A phenylalanine sits midway along a β-strand of the target, a DUF2187 domain-containing protein from Bacillales, and a nanobody lays its CDR3 loop alongside that strand. Every structure and binding outcome here comes from computation rather than experiment.

Target: MFHIGDCVVFACDGARGIVLEVNDHSCHVLWEDRFVSWEKKELLTIDEELTKRQTIRVSSNVNHPL

Starting nanobody: EVQLVESGGGVVQPGGSLRLSCAASGFTSSIRRMYWYRQAAGIERELIASIRSDGKTGYVDSVKGRFTISRDNSENTMYLQMNSLRAEDTGLYYCTAIVPLSSTGSGVESRQYWGQGTLVTVSS

Computed backbone of the complex, before any changes:
Amino acid sequence: MFHIGDCVVFACDGARGIVLEVNDHSCHVLWEDRFVSWEKKELLTIDEELTKRQTIRVSSNVNHPL
Amino acid sequence: EVQLVESGGGVVQPGGSLRLSCAASGFTSSIRRMYWYRQAAGIERELIASIRSDGKTGYVDSVKGRFTISRDNSENTMYLQMNSLRAEDTGLYYCTAIVPLSSTGSGVESRQYWGQGTLVTVSS
């Protein structure tokens, strides 16, 4: 179950990103190298520890949602 | 116009090797990621290997240790070396590329481009 703001890892190669948008089959992800792409959900793993940290950071930085 | 053209597919015996190529043309910005997907009859396409612009590679478990993805930026070509081929590797192999729509800025949107596929048949 993916939500906007989740920190995700591309399972195949370990790349990290933030979920910007979710549809039925895919997530729109901002990757650590600053590009955005749509990837199928089965190719992603949620990093729950980083997601918790990112949620706290977003709360303290109101003008910059990741 | 952006184009991806796969080649190198063919018929091979189990235990054999093939090298697939994916020639990319028409790009005005650097390709950030490239993938190989494959599709067996009656099954959805599956990702099998990825390569990033920084050279980092990844593989799914079913091909790890047998397949090697590589990229030659000077020729704008990606390769898939497939060794120790098995009957279950039979399928249509597609290359894809993730290309930013602009060369500037954080959060730059990308488009995914697909080739037509090249057929690999592994049969005894």
């Amino acid at each position: 179950m993916f939500h906007i703001g989740d920190c995700v890892v591309f399972a195949c190669d370990g790349a990290r990103g933030i979920v910007l948008e979710v549809n039925d089959h895919s997530c729109h992800v901002l990757w650590e190298d600053r590009f955005v792409s749509w990837e199928k959900k089965e190719l992603l793993t949620i990093d729950e520890e980083l997601t918790k940290r990112q949620t706290i950071r977003v709360s303290s930085n109101v003008n910059h949602p990741l | 116009e952006v184009q991806l053209v796969e080649s190198g597919g063919g018929v091979v015996q189990p235990g054999g090797s093939l090298r697939l190529s994916c020639a990319a043309s028409g790009f005005t910005s650097s390709i950030r990621r490239m993938y190989w997907y494959r599709q067996a009859a009656g099954i959805e396409r599956e990702l099998i290997a990825s390569i990033r612009s920084d050279g980092k590679t990844g593989y799914v478990d079913s091909v790890k240790g047998r397949f090697t993805i590589s990229r030659d930026n000077s020729e704008n070509t990606m390769y898939l070396q497939m060794n120790s081929l098995r009957a279950e590797d039979t399928g249509l192999y597609y290359c894809t590329a993730i290309v930013p729509l602009s060369s500037t800025g954080s959060g730059v949107e990308s488009r995914q481009y697909w080739g037509q596929g090249t057929l690999v048949t592994v049969s005894s």

Numbering is sequential along each chain and follows no antibody scheme. The phenylalanine is target F35, and binder R32 rests against it. On either side, target R34 and V36 form backbone hydrogen bonds with the CDR3 stretch from G107 to S110, while binder E109 hydrogen-bonds to target H28. Elsewhere, binder L47 covers target F10, C12 and L43, and CDR2 gathers around target D13.

## Round 1: R33H/G105Y/S110F

R33H/G105Y/S110F ranks worse than the starting design. Originally, binder R33 lies against target W31, G105 grazes target R34, and S110 hydrogen-bonds to the backbone of target V36. The variant cannot be placed reliably, and no single mutation can be blamed.

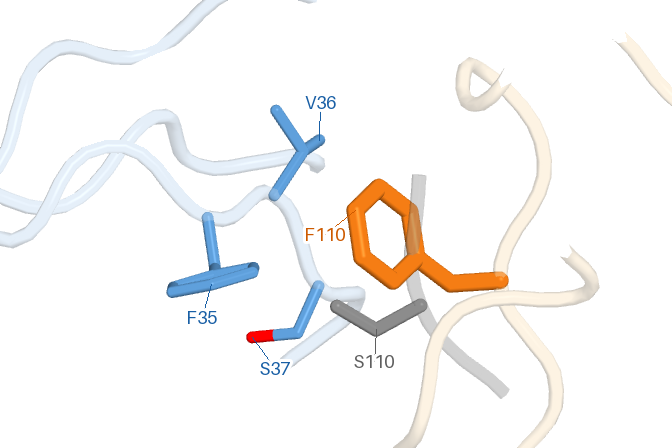
S110F, overlaid on the earlier pose, is shown with the old side chain gray, the new one orange and target F35, V36 and S37 blue. These views use one predicted model apiece and draw its polar contacts as dashes; some don't hold up in repeat predictions, and the text doesn't count them.

## Round 2: I98Q

I98Q is predicted to stabilize the complex and becomes the running best. The CDR3 isoleucine only brushes target S37 and E39, whereas glutamine hydrogen-bonds to E39. An amide probably suits these polar neighbours better than a hydrocarbon does. Binder E109 also gains packing against target H28 and V36.

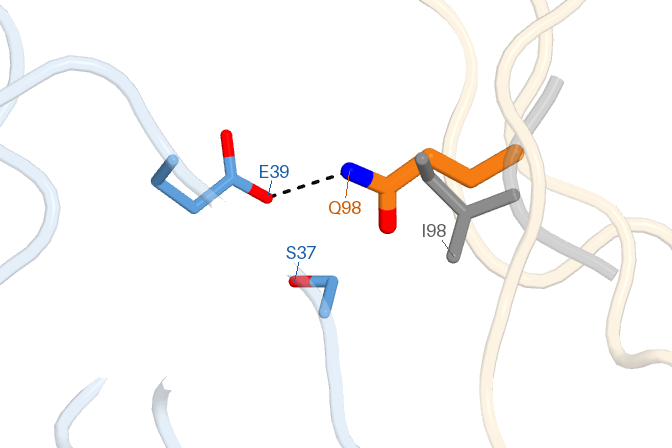
I98Q is shown beside target S37 and E39.

## Round 3: Q112Y

With Q112Y, predicted affinity is lower. This CDR3 glutamine has no persistent target contact, and the variant has no dependable pose, so the contacts leave the loss unexplained.

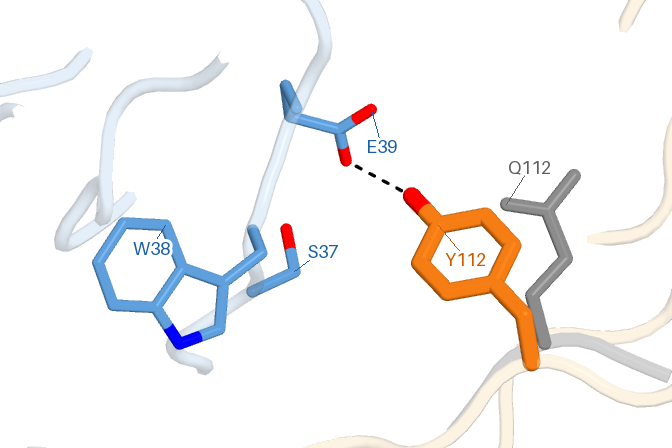
Q112Y appears with target S37, W38 and E39.

## Round 4: G58A/G107R/E109D

G58A/G107R/E109D ranks far worse. In the running best, G58 of CDR2 skims target C12 and D13, G107 pairs with the backbone of target R34, and E109 engages target H28 and V36. The variant's placement is uncertain. Arginine may crowd the paired backbones, or the shorter aspartate may miss the histidine, but these effects cannot be separated.

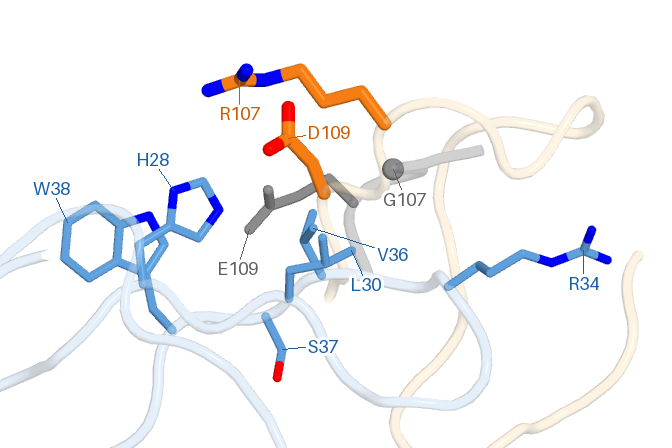
G107R and E109D are overlaid on the earlier pose near target H28, R34 and V36.

## Round 5: E109S

The predicted effect of E109S is negative. The glutamate hydrogen-bonds to target H28 and lies against both H28 and V36. Serine is probably too short to do both jobs, though there is no reliable pose to confirm this.

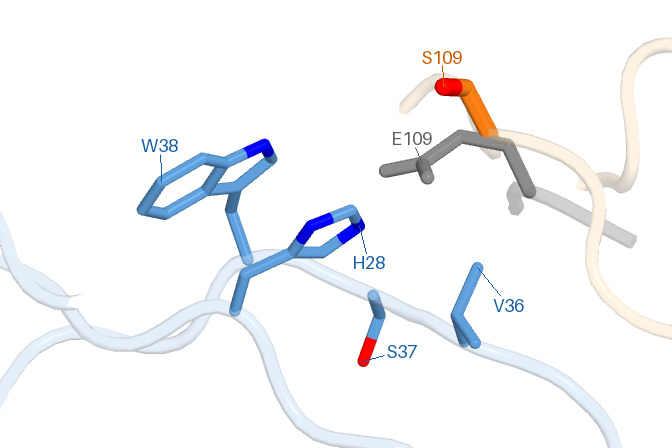
E109S is superimposed on the earlier pose beside target H28 and V36.

## Round 6: R52Y

R52Y ranks about the same and is not kept. The CDR2 arginine rests on target D13 and forms a salt bridge with target E32. Tyrosine keeps the packing and exchanges the bridge for a hydrogen bond to D13, while binder G107 loses its backbone bond to target R34. The gains and losses plausibly cancel.

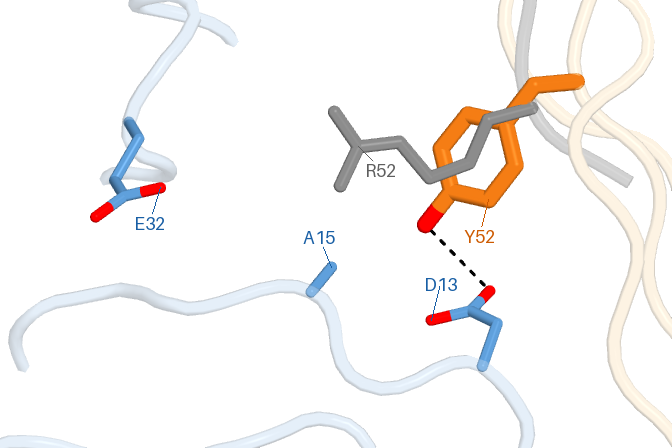
R52Y is shown with target D13, A15 and E32.

## Round 7: R32A/Y35L/R52Y

R32A/Y35L/R52Y is predicted to destabilize the complex greatly. Beforehand, binder R32 lies against target W31 and F35 and forms a salt bridge with target D33, while binder Y35 contacts target F10. The new contacts cannot be assigned. Because R52Y alone is neutral, suspicion falls on the two CDR1 mutations, though neither is isolated.

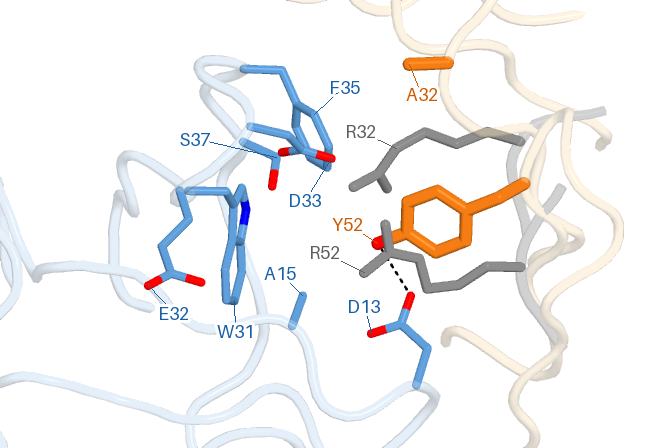
R52Y and R32A appear among target D13, W31, E32, D33 and F35.

## Round 8: Q98T

Q98T lowers predicted affinity. It removes the glutamine that hydrogen-bonds to target E39, and no trustworthy pose emerges. Threonine is also polar, but its short, branched side chain may not reach the carboxylate.

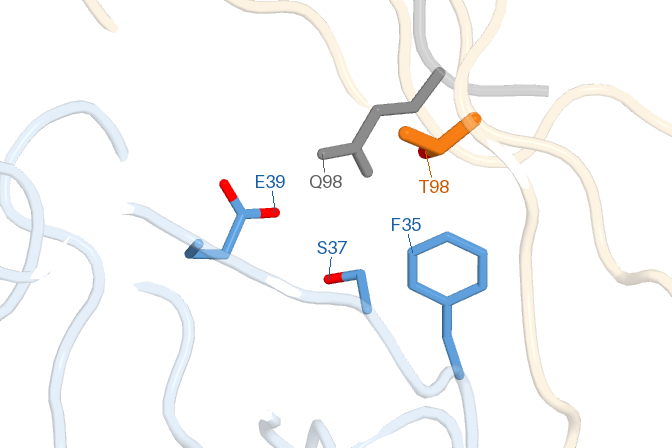
Q98T is shown near target F35, S37 and E39.

## Round 9: E109R

The predicted effect of E109R is strongly negative. The acidic partner of target H28 becomes a longer, positive side chain, and the binding mode is unresolved. Arginine is a hydrogen-bond donor, so it probably cannot replace glutamate as an acceptor, and its bulk may fit poorly against target V36.

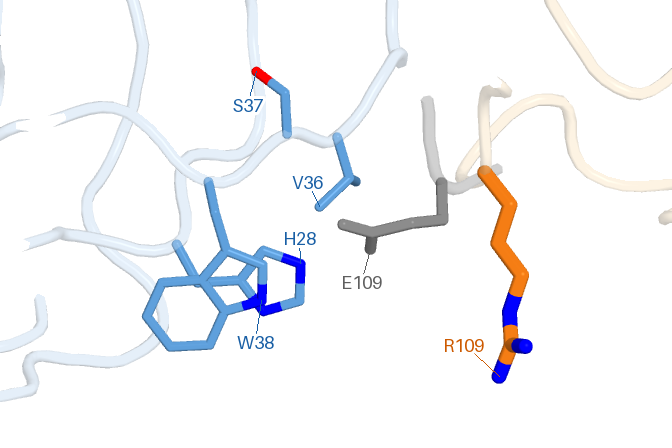
E109R is laid onto the earlier pose beside target H28 and V36.

## Round 10: P100Y

P100Y ranks far worse. This CDR3 proline sits against target F35, and the variant has no credible placement. Proline offers a compact nonpolar surface and restricts the backbone, so tyrosine may both crowd the contact and loosen the loop.

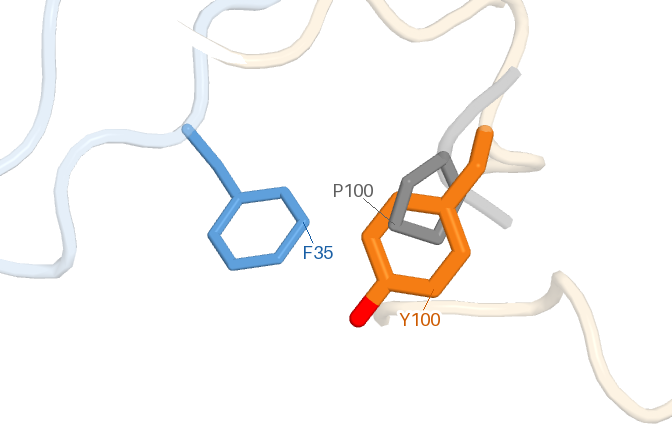
P100Y is shown with target F35.

## Round 11: T57K

T57K leaves predicted affinity essentially unchanged and is not carried forward. Both residues at this CDR2 position merely graze target D13, so the added charge finds no salt bridge. Binder R32 loses its bridge to target D33, and binder P100 and V108 lose their packing on target F35, without an evident net cost.

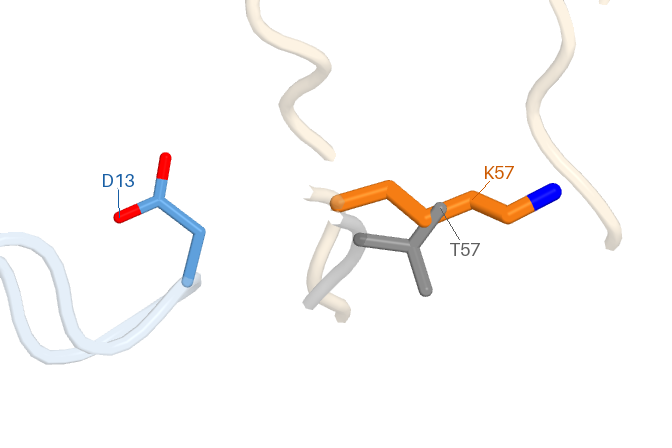
T57K appears beside target D13.

## Round 12: Q98N

The predicted effect of Q98N is neutral, so glutamine stays. Asparagine preserves the hydrogen bond to target E39 and adds contact with target F35, although binder G107 loses its backbone bond to target R34. Set against isoleucine and threonine, this suggests that the amide matters more than its exact reach.

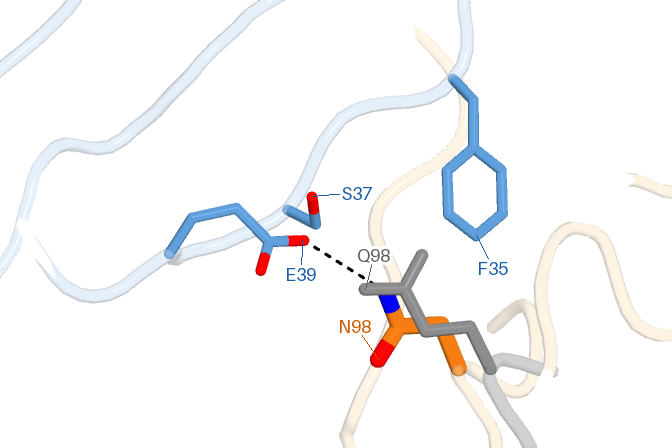
Q98N is shown with target F35, S37 and E39.

## Round 13: S110D

Predicted affinity is much lower with S110D. The serine pairs backbone to backbone with target V36, while the variant cannot be positioned with confidence. Side chains can matter even at backbone contacts: a carboxylate here might lose surrounding water and face the strand's carbonyl oxygens.

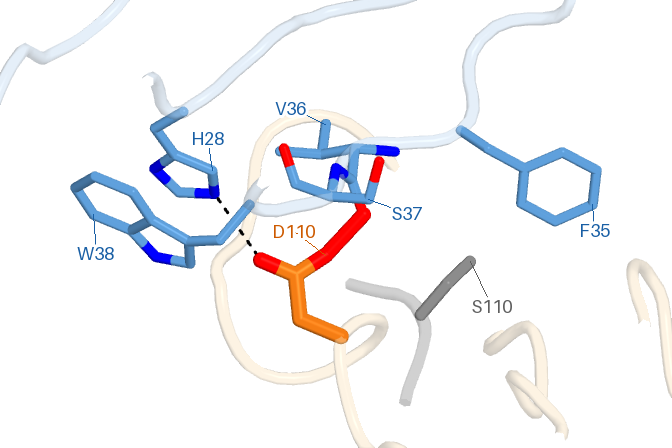
S110D is overlaid on the earlier pose near target H28, F35, V36 and S37.

## Round 14: Y59I

Y59I ranks better and joins I98Q in the running best. The CDR2 tyrosine makes a backbone hydrogen bond with target C12, which isoleucine only brushes. Binder R32 gains a bond to the backbone of target D33, while binder P100 and V108 lose packing against target F35. These mixed changes do not clearly explain the gain.

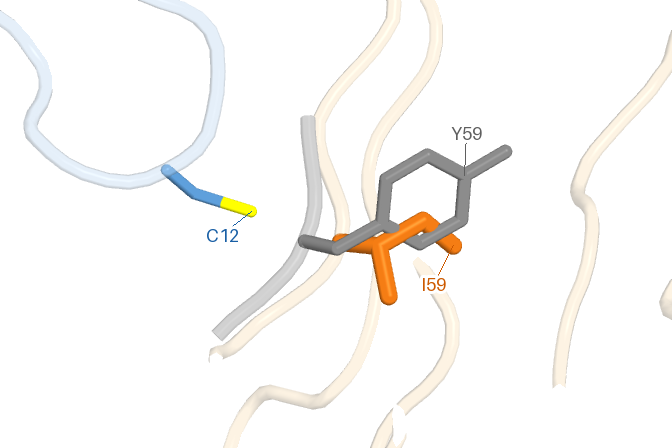
Y59I is shown beside target C12.

## Round 15: Q112Y

Q112Y, now on the updated running best, is predicted to destabilize the complex. Where glutamine has no lasting contact, tyrosine hydrogen-bonds to target E39. Binder Q98 also bonds to target S37, and binder P100 and V108 return to target F35.

However, binder Y35 loses its bond to target E39, R32 its bond to the backbone of target D33, and R52 its salt bridge with target E32. The two tyrosines may be competing for one glutamate.

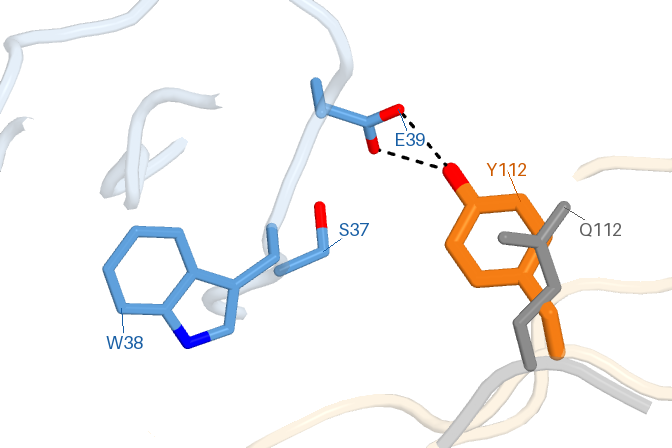
Q112Y is shown near target S37, W38 and E39.

## Round 16: Y35A/S106L/Q112Y

Y35A/S106L/Q112Y ranks far better and becomes the running best. Binder A35 gives up the tyrosine's contacts with target F10 and E39, while Y112 now both hydrogen-bonds to that glutamate and lies against it. In CDR3, L106 lightly touches target L20 and L30, where serine has no steady partner.

Binder R32 gains packing on target W31 and D33 but loses its backbone-directed bond to D33. Binder S50 settles against target D13, and R52 loses its bridge to target E32. Removing binder Y35 may free target E39 for Y112, which would fit the two losses with Q112Y alone. Still, neither Y35A nor S106L is tested singly, so the credit belongs to the combination.

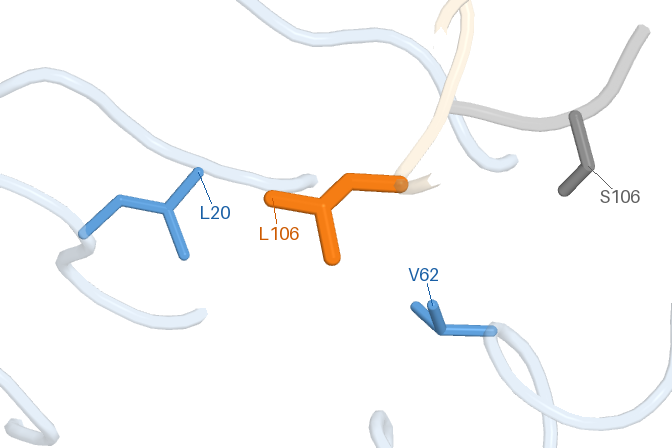
S106L is shown with target L20 and V62, with the old binder laid onto the new pose.

## Round 17: E109R

In this background, E109R makes predicted affinity much lower. The glutamate it replaces still hydrogen-bonds to target H28 and rests on target V36, and the variant again lacks a reliable pose. The gains elsewhere apparently cannot make up for an arginine here.

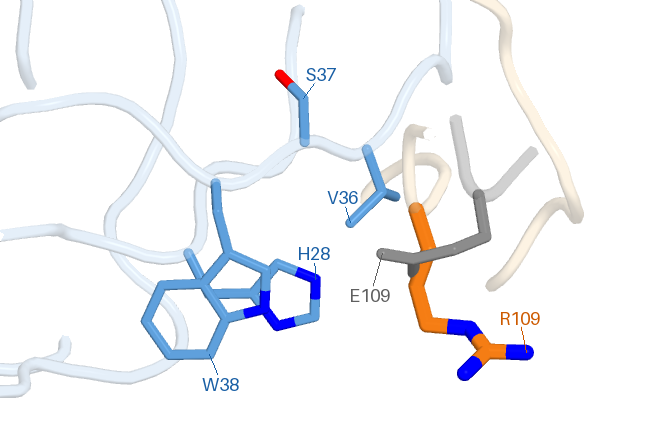
E109R is superimposed on the earlier pose with target H28, V36, S37 and W38.

## The final design

The overall best carries Y35A/Y59I/I98Q/S106L/Q112Y. It ranks far better than the start, and its interface is confidently predicted.

Final sequence: EVQLVESGGGVVQPGGSLRLSCAASGFTSSIRRMAWYRQAAGIERELIASIRSDGKTGIVDSVKGRFTISRDNSENTMYLQMNSLRAEDTGLYYCTAQVPLSSTGLGVESRYYWGQGTLVTVSS

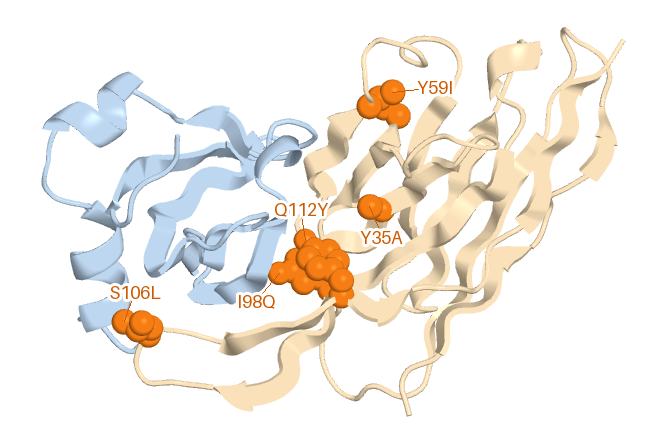
The final complex shows the target in pale blue, the binder in pale orange and the side chains that differ from the start as orange spheres.

## What this target wants

The predictions favor a CDR3 that pairs with the backbone of target R34 and V36 through binder V108 and S110. They prefer the small serine at 110, glutamate at 109 for target H28, and compact proline at 100 against target F35. Near target S37 and E39, they favor an amide at binder 98, which bonds to S37 in the final model. Tyrosine at 112 takes up target E39, but is favored only in the company of Y35A/S106L.

Around that strand, the modelled interface uses nonpolar binder L47 against target F10, C12 and L43, and binder S50 as a hydrogen-bond partner for target D13. Binder arginines meet the target's acids: R32 pairs with D33, R33 with D13 and E39, and R52 with D13, although tyrosine is tolerated at 52. Isoleucine is preferred at binder 59 for unclear reasons.

The predictions argue against serine or arginine at binder 109, aspartate at 110, tyrosine at 100, threonine at 98, and adding tyrosine at 112 on its own.